Mutating a minibinder against a HicB-like antitoxin

A phenylalanine on a strand of the target, a HicB-like antitoxin domain-containing protein, lay at the heart of the site, with loops and a helix around it. Facing it was a helical minibinder of 93 residues. All structures and effects on binding described here were computed, not measured in a laboratory.

Target sequence: MRYPVAIEPDTKSTAFGIVVPDLPGCFSAGDTMDEAIANAEEAASAWIDATLDSDQAIPEPSSISDLYKDPDYKGWSFGFINIDPALLSDRVKRVNITLPERVLKRLDLLAKKSGETRSGMIASLTLKAQKQTDHRSAVMI

Starting binder: SKKLLSLKEIEFVVEAMFLYAKPAETKEMQELVKKYYDKLKKLAEELEKGADLEEINREFSRHFREFAEKFAKKFPDDPAIASFRLFIEKMFN

A model of the two together, with the target as the first chain:
């Protein structure tokens, strides 16, 4: 799935800012264009995950020509970001796993404490760990 | 060493806040976004006039974090919260 993006006007600076107009409040920046695009894709994925978690509809991508016509983006450049459809899928898959008994017990205790099923707890922990990794990846020297 | 936002990066965040305020769904959301847009814009102007970069970065980070917290309290189901939190993590260590 591709979303059109607006890229702030190039100046003498090496910083690049990106707005995703179809996802209100979704913006990112980077020290290079490649970094800014990657950060925009991550930000858009997080925005869409939150929308799916709230049972809200994912906005349809607009035409990039709509951005060309918008006076708010006069002088800006335009491009696309790509979102992996697999990361946006709520399609359920049945899987078999093998865990040490002590780990499975702890998983089930966590699920019970949270009022979730075993499968629900696995999903919650996966998404929580991804968000914690994102926080840690922003820690610089 | 600590990463500091340049004037250009600060001006981008201010512009992004402005663009977000225009299509905001409610007057309440528009008012909150505009309040913090105004605060951040003043910091950008002070930096352009030669204010200390580290002081401006400290105040900018503080205001944007405060915005994100108040936004999350008032609009807890808004997906923009996830993007604001990620932006804070990426940009404001």
């Amino acid at each position: 799935m591709r979303y059109p993006v607006a890229i702030e006007p190039d100046t003498k600076s090496t910083a690049f800012g990106i707005v995703v107009p179809d996802l209100p409040g979704c913006f990112s920046a980077g020290d290079t264009m490649d970094e800014a695009i990657a950060n925009a894709e991550e930000a858009a994925s997080a925005w869409i995950d939150a929308t799916l978690d709230s049972d809200q509809a994912i906005p349809e991508p607009s035409s990039i020509s709509d951005l060309y016509k918008d006076p708010d983006y006069k002088g800006w450049s335009f491009g696309f970001i790509n979102i992996d459809p697999a990361l946006l899928s709520d399609r359920v898959k049945r899987v078999n796993i093998t865990l040490p008994e002590r780990v499975l017990k702890r998983l089930d205790l966590l699920a019970k404490k949270s009022g979730e099923t075993r499968s629900g707890m696995i999903a919650s922990l996966t998404l929580k760990a991804q968000k914690q990794t994102d926080h840690r990846s922003a820690v610089m020297i | 060493s600590k990463k500091l936002l340049s004037l250009k990066e600060i001006e981008f965040v201010v512009e992004a806040m402005f663009l977000y305020a225009k299509p905001a769904e409610t007057k309440e959301m528009q008012e909150l976004v505009k309040k913090y847009y105004d605060k951040l814009k003043k910091l950008a102007e002070e930096l352009e006039k030669g204010a200390d970069l580290e002081e401006i970065n400290r105040e900018f980070s503080r205001h944007f974090r405060e915005f994100a917290e108040k936004f999350a309290k008032k609009f807890p189901d808004d997906p923009a919260i996830a993007s604001f939190r990620l932006f804070i993590e990426k940009m404001f260590n």

That phenylalanine, target Phe27, was surrounded by binder Phe12 and Ala16 from helix 1, Phe64 from helix 3, and Phe84 and Phe87 from helix 4. Each trial mutated the best binder so far, called the reference, and was compared with it.

Trial 1 made Ala80Gln in helix 4, where the alanine rested against target Gly25. The variant's predicted engagement with the target faded sharply. The glutamine reached target Pro24 and Trp47 and hydrogen-bonded to the Gly25 backbone, yet these added contacts did not help, probably because the space suited only a small side chain.

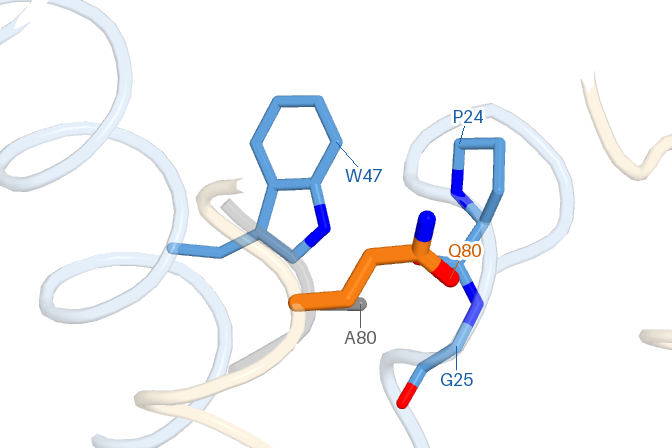
Ala80Gln beside target Pro24, Gly25 and Trp47, with the old side chain gray, the new one orange and target residues blue. In every panel, a dashed line is a polar contact in that particular model; the text goes by what most predictions agree on, which may be fewer bonds.

Trial 2 made Pro23Lys in helix 1, replacing a proline with no lasting target contact. Here, predicted binding got better, and the variant became the reference. The lysine hydrogen-bonded to the backbone of target Pro21, while binder Ala80 eased away from target Gly25. The new bond may have helped, as may removing a proline from a helix.

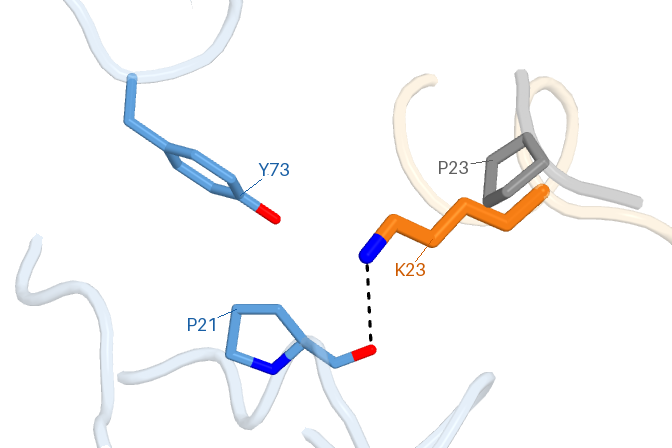
Pro23Lys with target Pro21 and Tyr73.

Trial 3 made Leu19His in helix 1, where the leucine lay against target Asp72, Tyr73 and Trp76. Predicted affinity went down. Histidine kept the same neighbors, which suggested that a polar ring suited this largely aromatic patch less well than leucine did.

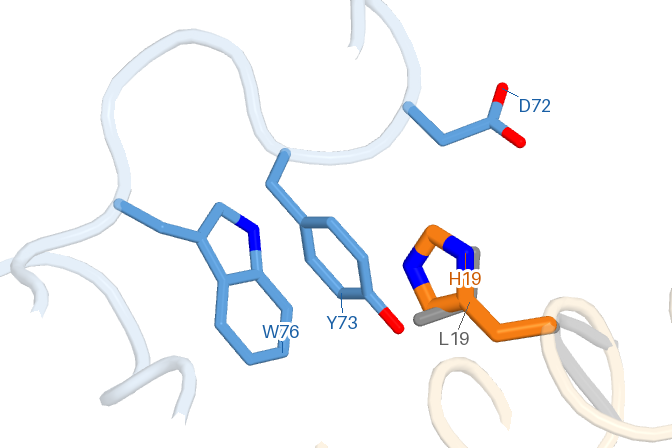
Leu19His with target Asp72, Tyr73 and Trp76.

Trial 4 made Glu89Lys, reversing the charge of a helix 4 residue that touched target Ser137. In the prediction, the mutation appeared neutral, and it was not kept. The lysine found no stable partner, so the lost contact probably mattered little.

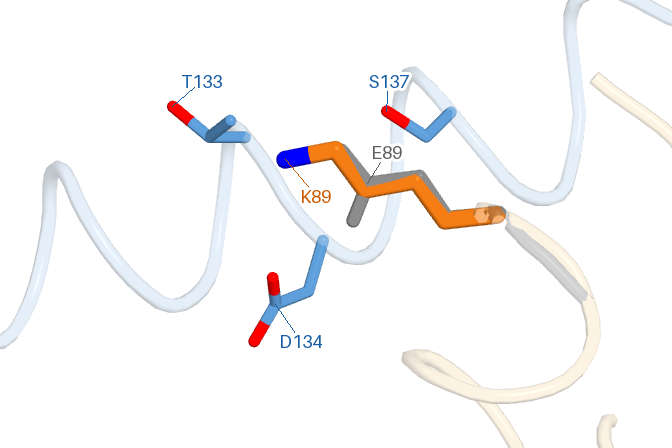
Glu89Lys with target Thr133, Asp134 and Ser137.

Trial 5 made Phe12Tyr/Arg85Asp. Binder Phe12 nestled among target Glu8, Gly17, Ile18, Val19, Phe27, Ala29 and Trp76, whereas Arg85, in helix 4, had no regular partner. The modelled variant seemed to bind less strongly than the reference. Of those neighbors the tyrosine kept only Glu8 and Gly17, and the aspartate grazed target His135. Binder Lys23 traded its backbone bond for salt bridges to target Asp70 and Asp72. A hydroxyl entering a mostly nonpolar pocket was the likely cost, though neither mutation was tested alone.

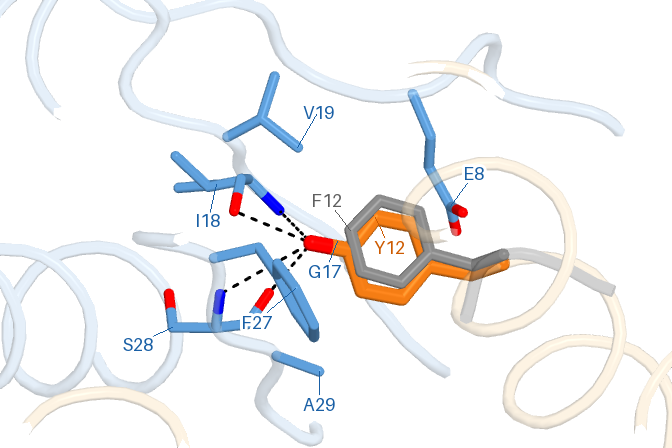
Phe12Tyr with target Glu8, Gly17, Ile18, Val19, Phe27, Ser28 and Ala29.

Trial 6 made Asp77Tyr/Phe87Leu. The backbone of Asp77, in a binder loop, hydrogen-bonded to target Gln56, and Phe87 leaned on target Phe27 and Ser28. The pair left the binder's predicted hold about as it was and was set aside. The backbone bond survived the change of side chain. Leu87 touched only target Phe27, which binder Phe64 no longer reached, so the rim of this cluster apparently tolerated some loss of packing.

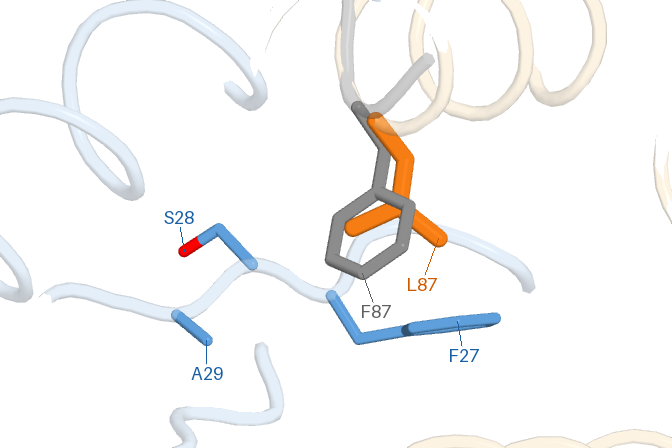
Phe87Leu with target Phe27, Ser28 and Ala29.

Trial 7 made Arg85Glu, changing only the helix 4 arginine that lacked a target partner. Computed engagement remained about steady, and the reference stood. The glutamate merely brushed target Asp134 and His135, consistent with a position at the margin of the interface.

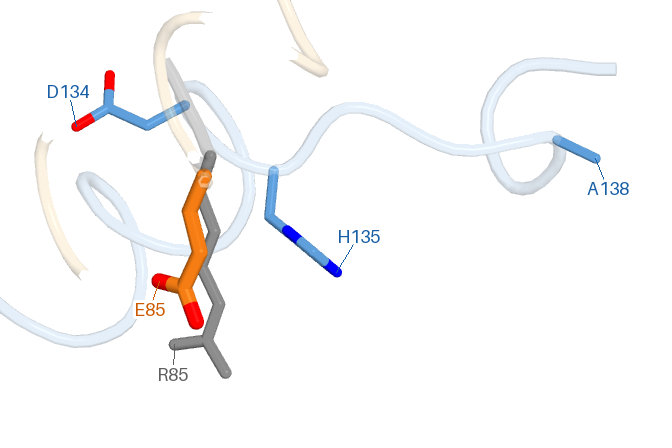
Arg85Glu with target Asp134, His135 and Ala138.

Trial 8 made Ile88Ser/Met91Glu in helix 4. Ile88 had no persistent target contact, while Met91 covered target Ala29. When it came to this pair, predicted binding got worse. The serine also stayed clear of the target, and the glutamate hardly reached Ala29. Placing a charge beside that methyl group may have hurt, or losing isoleucine may have weakened the binder's own packing.

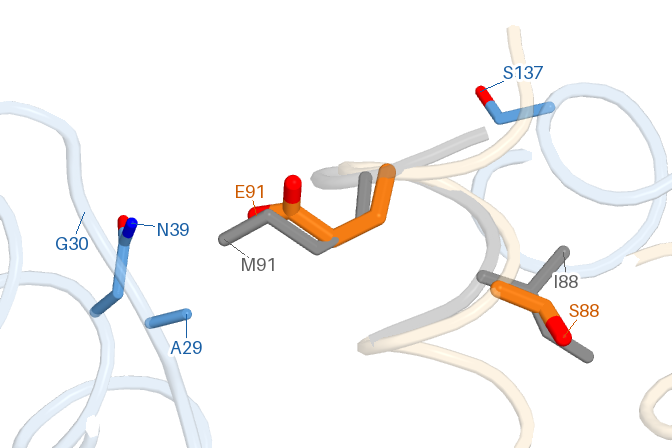
Ile88Ser/Met91Glu with target Ala29, Gly30, Asn39 and Ser137.

Trial 9 made Phe64Trp/Pro79Arg. Phe64 touched target Phe27, and Pro79, at the start of helix 4, sat against target Trp47 and Thr51. Predicted affinity fell steeply. The tryptophan still met Phe27, and the arginine kept proline's neighbors, reached target Ala50 and hydrogen-bonded to target Thr51 and Gln56. Binder Leu86, however, lost target Ala43. The contacts did not explain so large a fall, though either bulkier residue might have strained the fit.

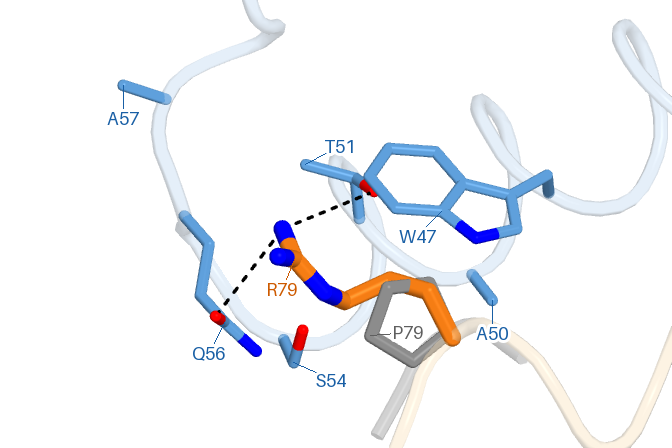
Pro79Arg with target Trp47, Ala50, Thr51 and Gln56.

Trial 10 made Leu19Phe/Lys23Asn, changing the leucine beside target Asp72, Tyr73 and Trp76 and the lysine bonded to target Pro21. As modelled, the pair appeared to compromise binding severely. The phenylalanine kept leucine's partners, but the asparagine lost touch with the target. A ring may have fitted poorly at 19, and asparagine was probably too short at 23. Their effects could not be separated.

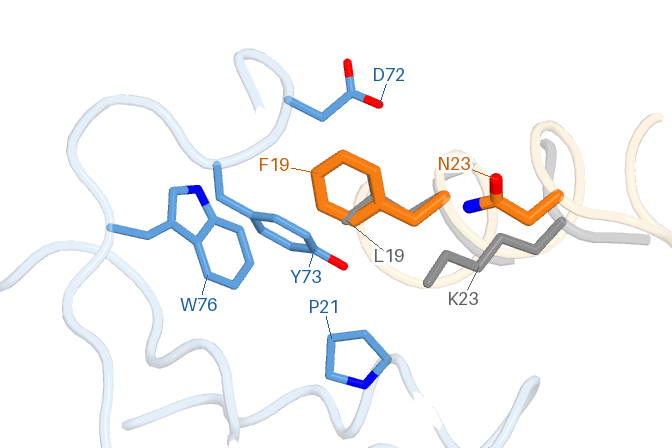
Leu19Phe/Lys23Asn with target Pro21, Asp72, Tyr73 and Trp76.

Trial 11 made Leu19Tyr alone, against the same target patch. This variant seemed, by prediction, to bind far less strongly than the reference. The tyrosine hydrogen-bonded to target Asp70 but lost target Trp76, and binder Lys23 lost its bond to target Pro21. Histidine, phenylalanine and tyrosine had all appeared in poorer designs, pointing to ring shape more than polarity as the difficulty.

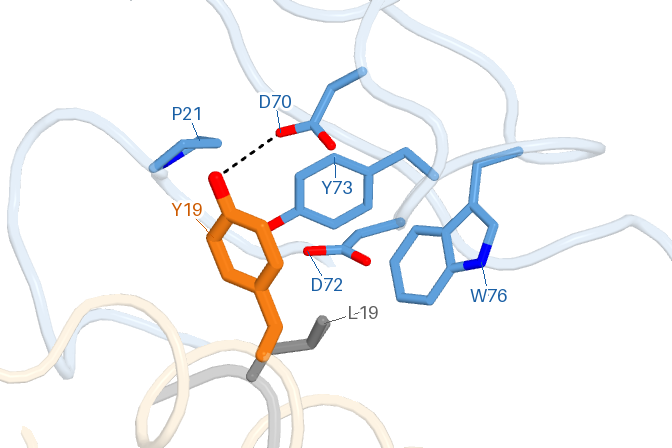
Leu19Tyr with target Pro21, Asp70, Asp72, Tyr73 and Trp76.

Trial 12 made Ala80Met, at an alanine that now only skimmed target Pro24, Gly25 and Trp47. The mutation left the predicted hold much looser than the reference's. Methionine pressed against Pro24 and Gly25. Since both polar and nonpolar long side chains had fared badly here, size was the likely problem.

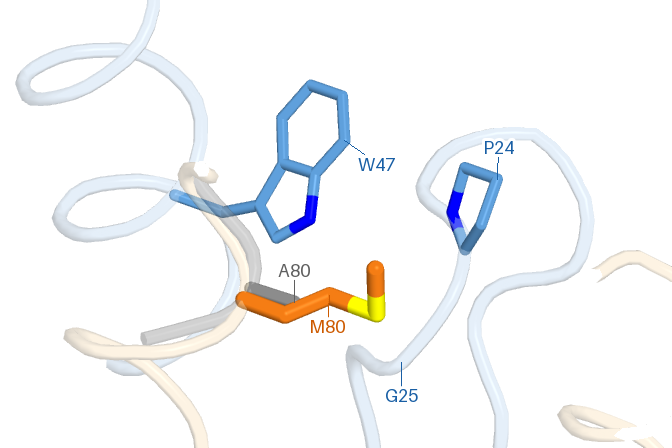
Ala80Met with target Pro24, Gly25 and Trp47.

Trial 13 made Phe84Leu/Leu86Val in helix 4. Phe84 contacted target Gly25 and Phe27, and Leu86 contacted Glu42 and Ala43 on the target helix. Predicted engagement intensified, and this variant became the reference. Leu84 kept Phe27, and Val86 kept both its partners. Nearby, binder Ser83 moved its hydrogen bond from the backbone of target Ala43 to that of Gly25 and settled against target Ala43 and Trp47. Smaller side chains plausibly let helix 4 seat better, although neither mutation could be credited alone.

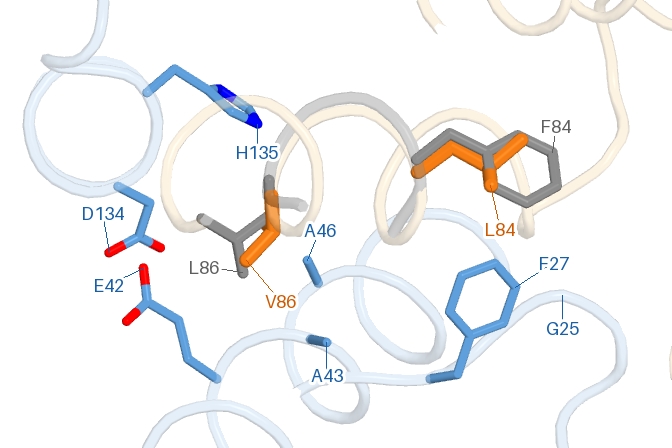
Phe84Leu/Leu86Val with target Gly25, Phe27, Glu42, Ala43 and Ala46.

Trial 14 made Lys90Asn in helix 4, where the lysine touched target Asn39 and formed a salt bridge with target Glu42. With this mutation, expected binding stayed about where it was, so lysine was retained. The asparagine hydrogen-bonded to Glu42, perhaps making up for the lost charge pair.

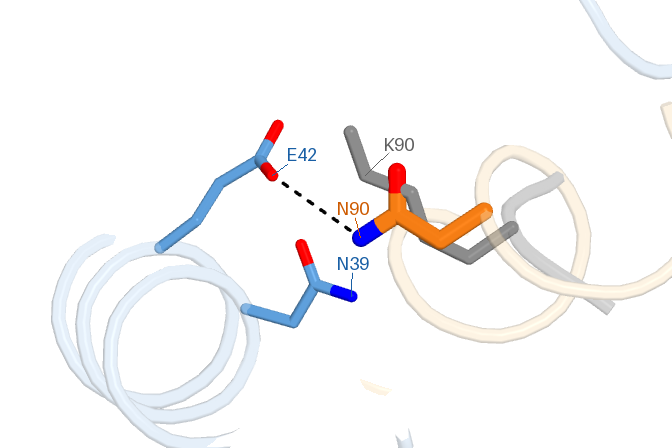
Lys90Asn with target Asn39 and Glu42.

Trial 15 made Glu69Ser/Glu89Asp. Glu69, in helix 3, had no sustained target contact, while Glu89 touched target Ser137 and lay near the like charge of target Glu42. Predicted affinity was essentially flat, and neither mutation was kept. Ser69 remained without a partner, and Asp89 hydrogen-bonded to Ser137 and no longer sat near Glu42. Both positions were probably too peripheral to matter much.

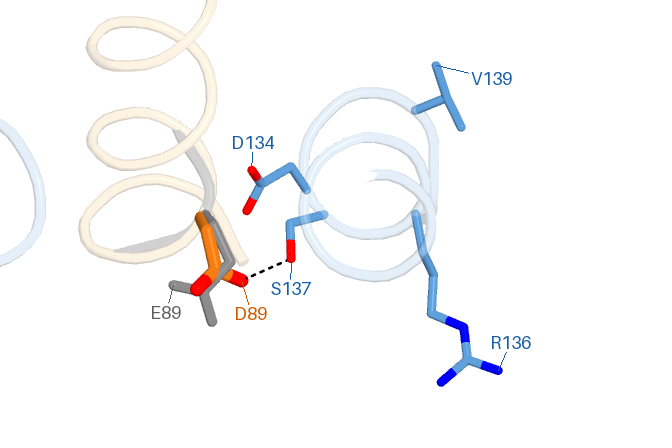
Glu89Asp with target Asp134, Arg136, Ser137 and Val139.

Trial 16 made Tyr20Met in helix 1, where the tyrosine lay over target Pro24 and Gly25. Its computed effect appeared neutral, and tyrosine stayed. Methionine kept only Gly25, but binder Lys23 picked up Pro24 and binder Ala80 met Gly25, which may have compensated.

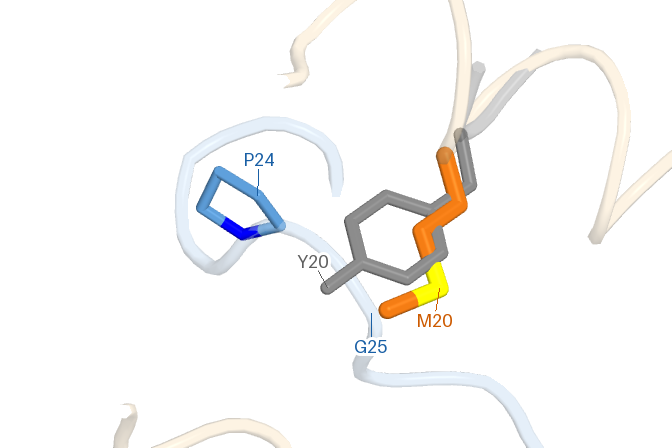
Tyr20Met with target Pro24 and Gly25.

The best design overall came from trial 13 and carried Pro23Lys/Phe84Leu/Leu86Val. It was predicted to bind far better than the starting design, with a confidently modelled interface.

Final binder: SKKLLSLKEIEFVVEAMFLYAKKAETKEMQELVKKYYDKLKKLAEELEKGADLEEINREFSRHFREFAEKFAKKFPDDPAIASLRVFIEKMFN

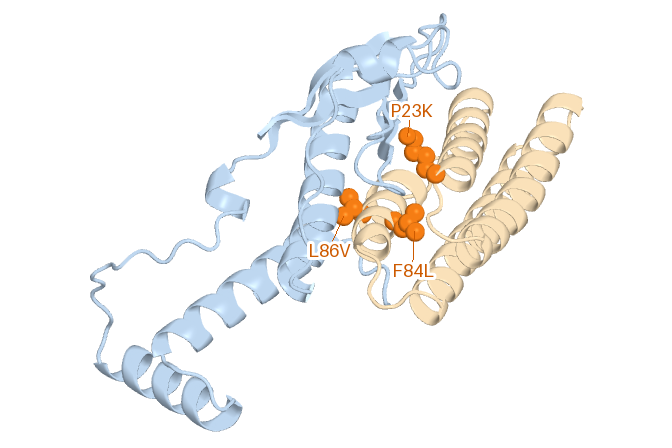
The final complex, with the target pale blue, the binder pale orange and the side chains that differ from the start as orange spheres.

The predictions favored a nonpolar core around target Phe27 and its neighboring strand residues, supplied by binder Phe12, Ala16, Phe64, Leu84 and Phe87, with Met91 over target Ala29. On helix 1 they favored leucine at 19, against target Tyr73 and Trp76, and lysine at 23, reaching target Pro21. Along helix 4 they favored compact residues: Pro79, Ala80, the hydrogen-bonding Ser83, and Leu84 together with Val86. Binder positions 20, 69, 77, 85, 87, 89 and 90 tolerated substitution.

The predictions disfavored rings at binder position 19 and long side chains at 80. Less certainly, because the mutations came in pairs, they also disfavored a hydroxyl on the ring at 12, added bulk at 64 and 79, and polar residues at 88 and 91. Overall, they favored side chains that fitted the available space over larger ones that added contacts or hydrogen bonds.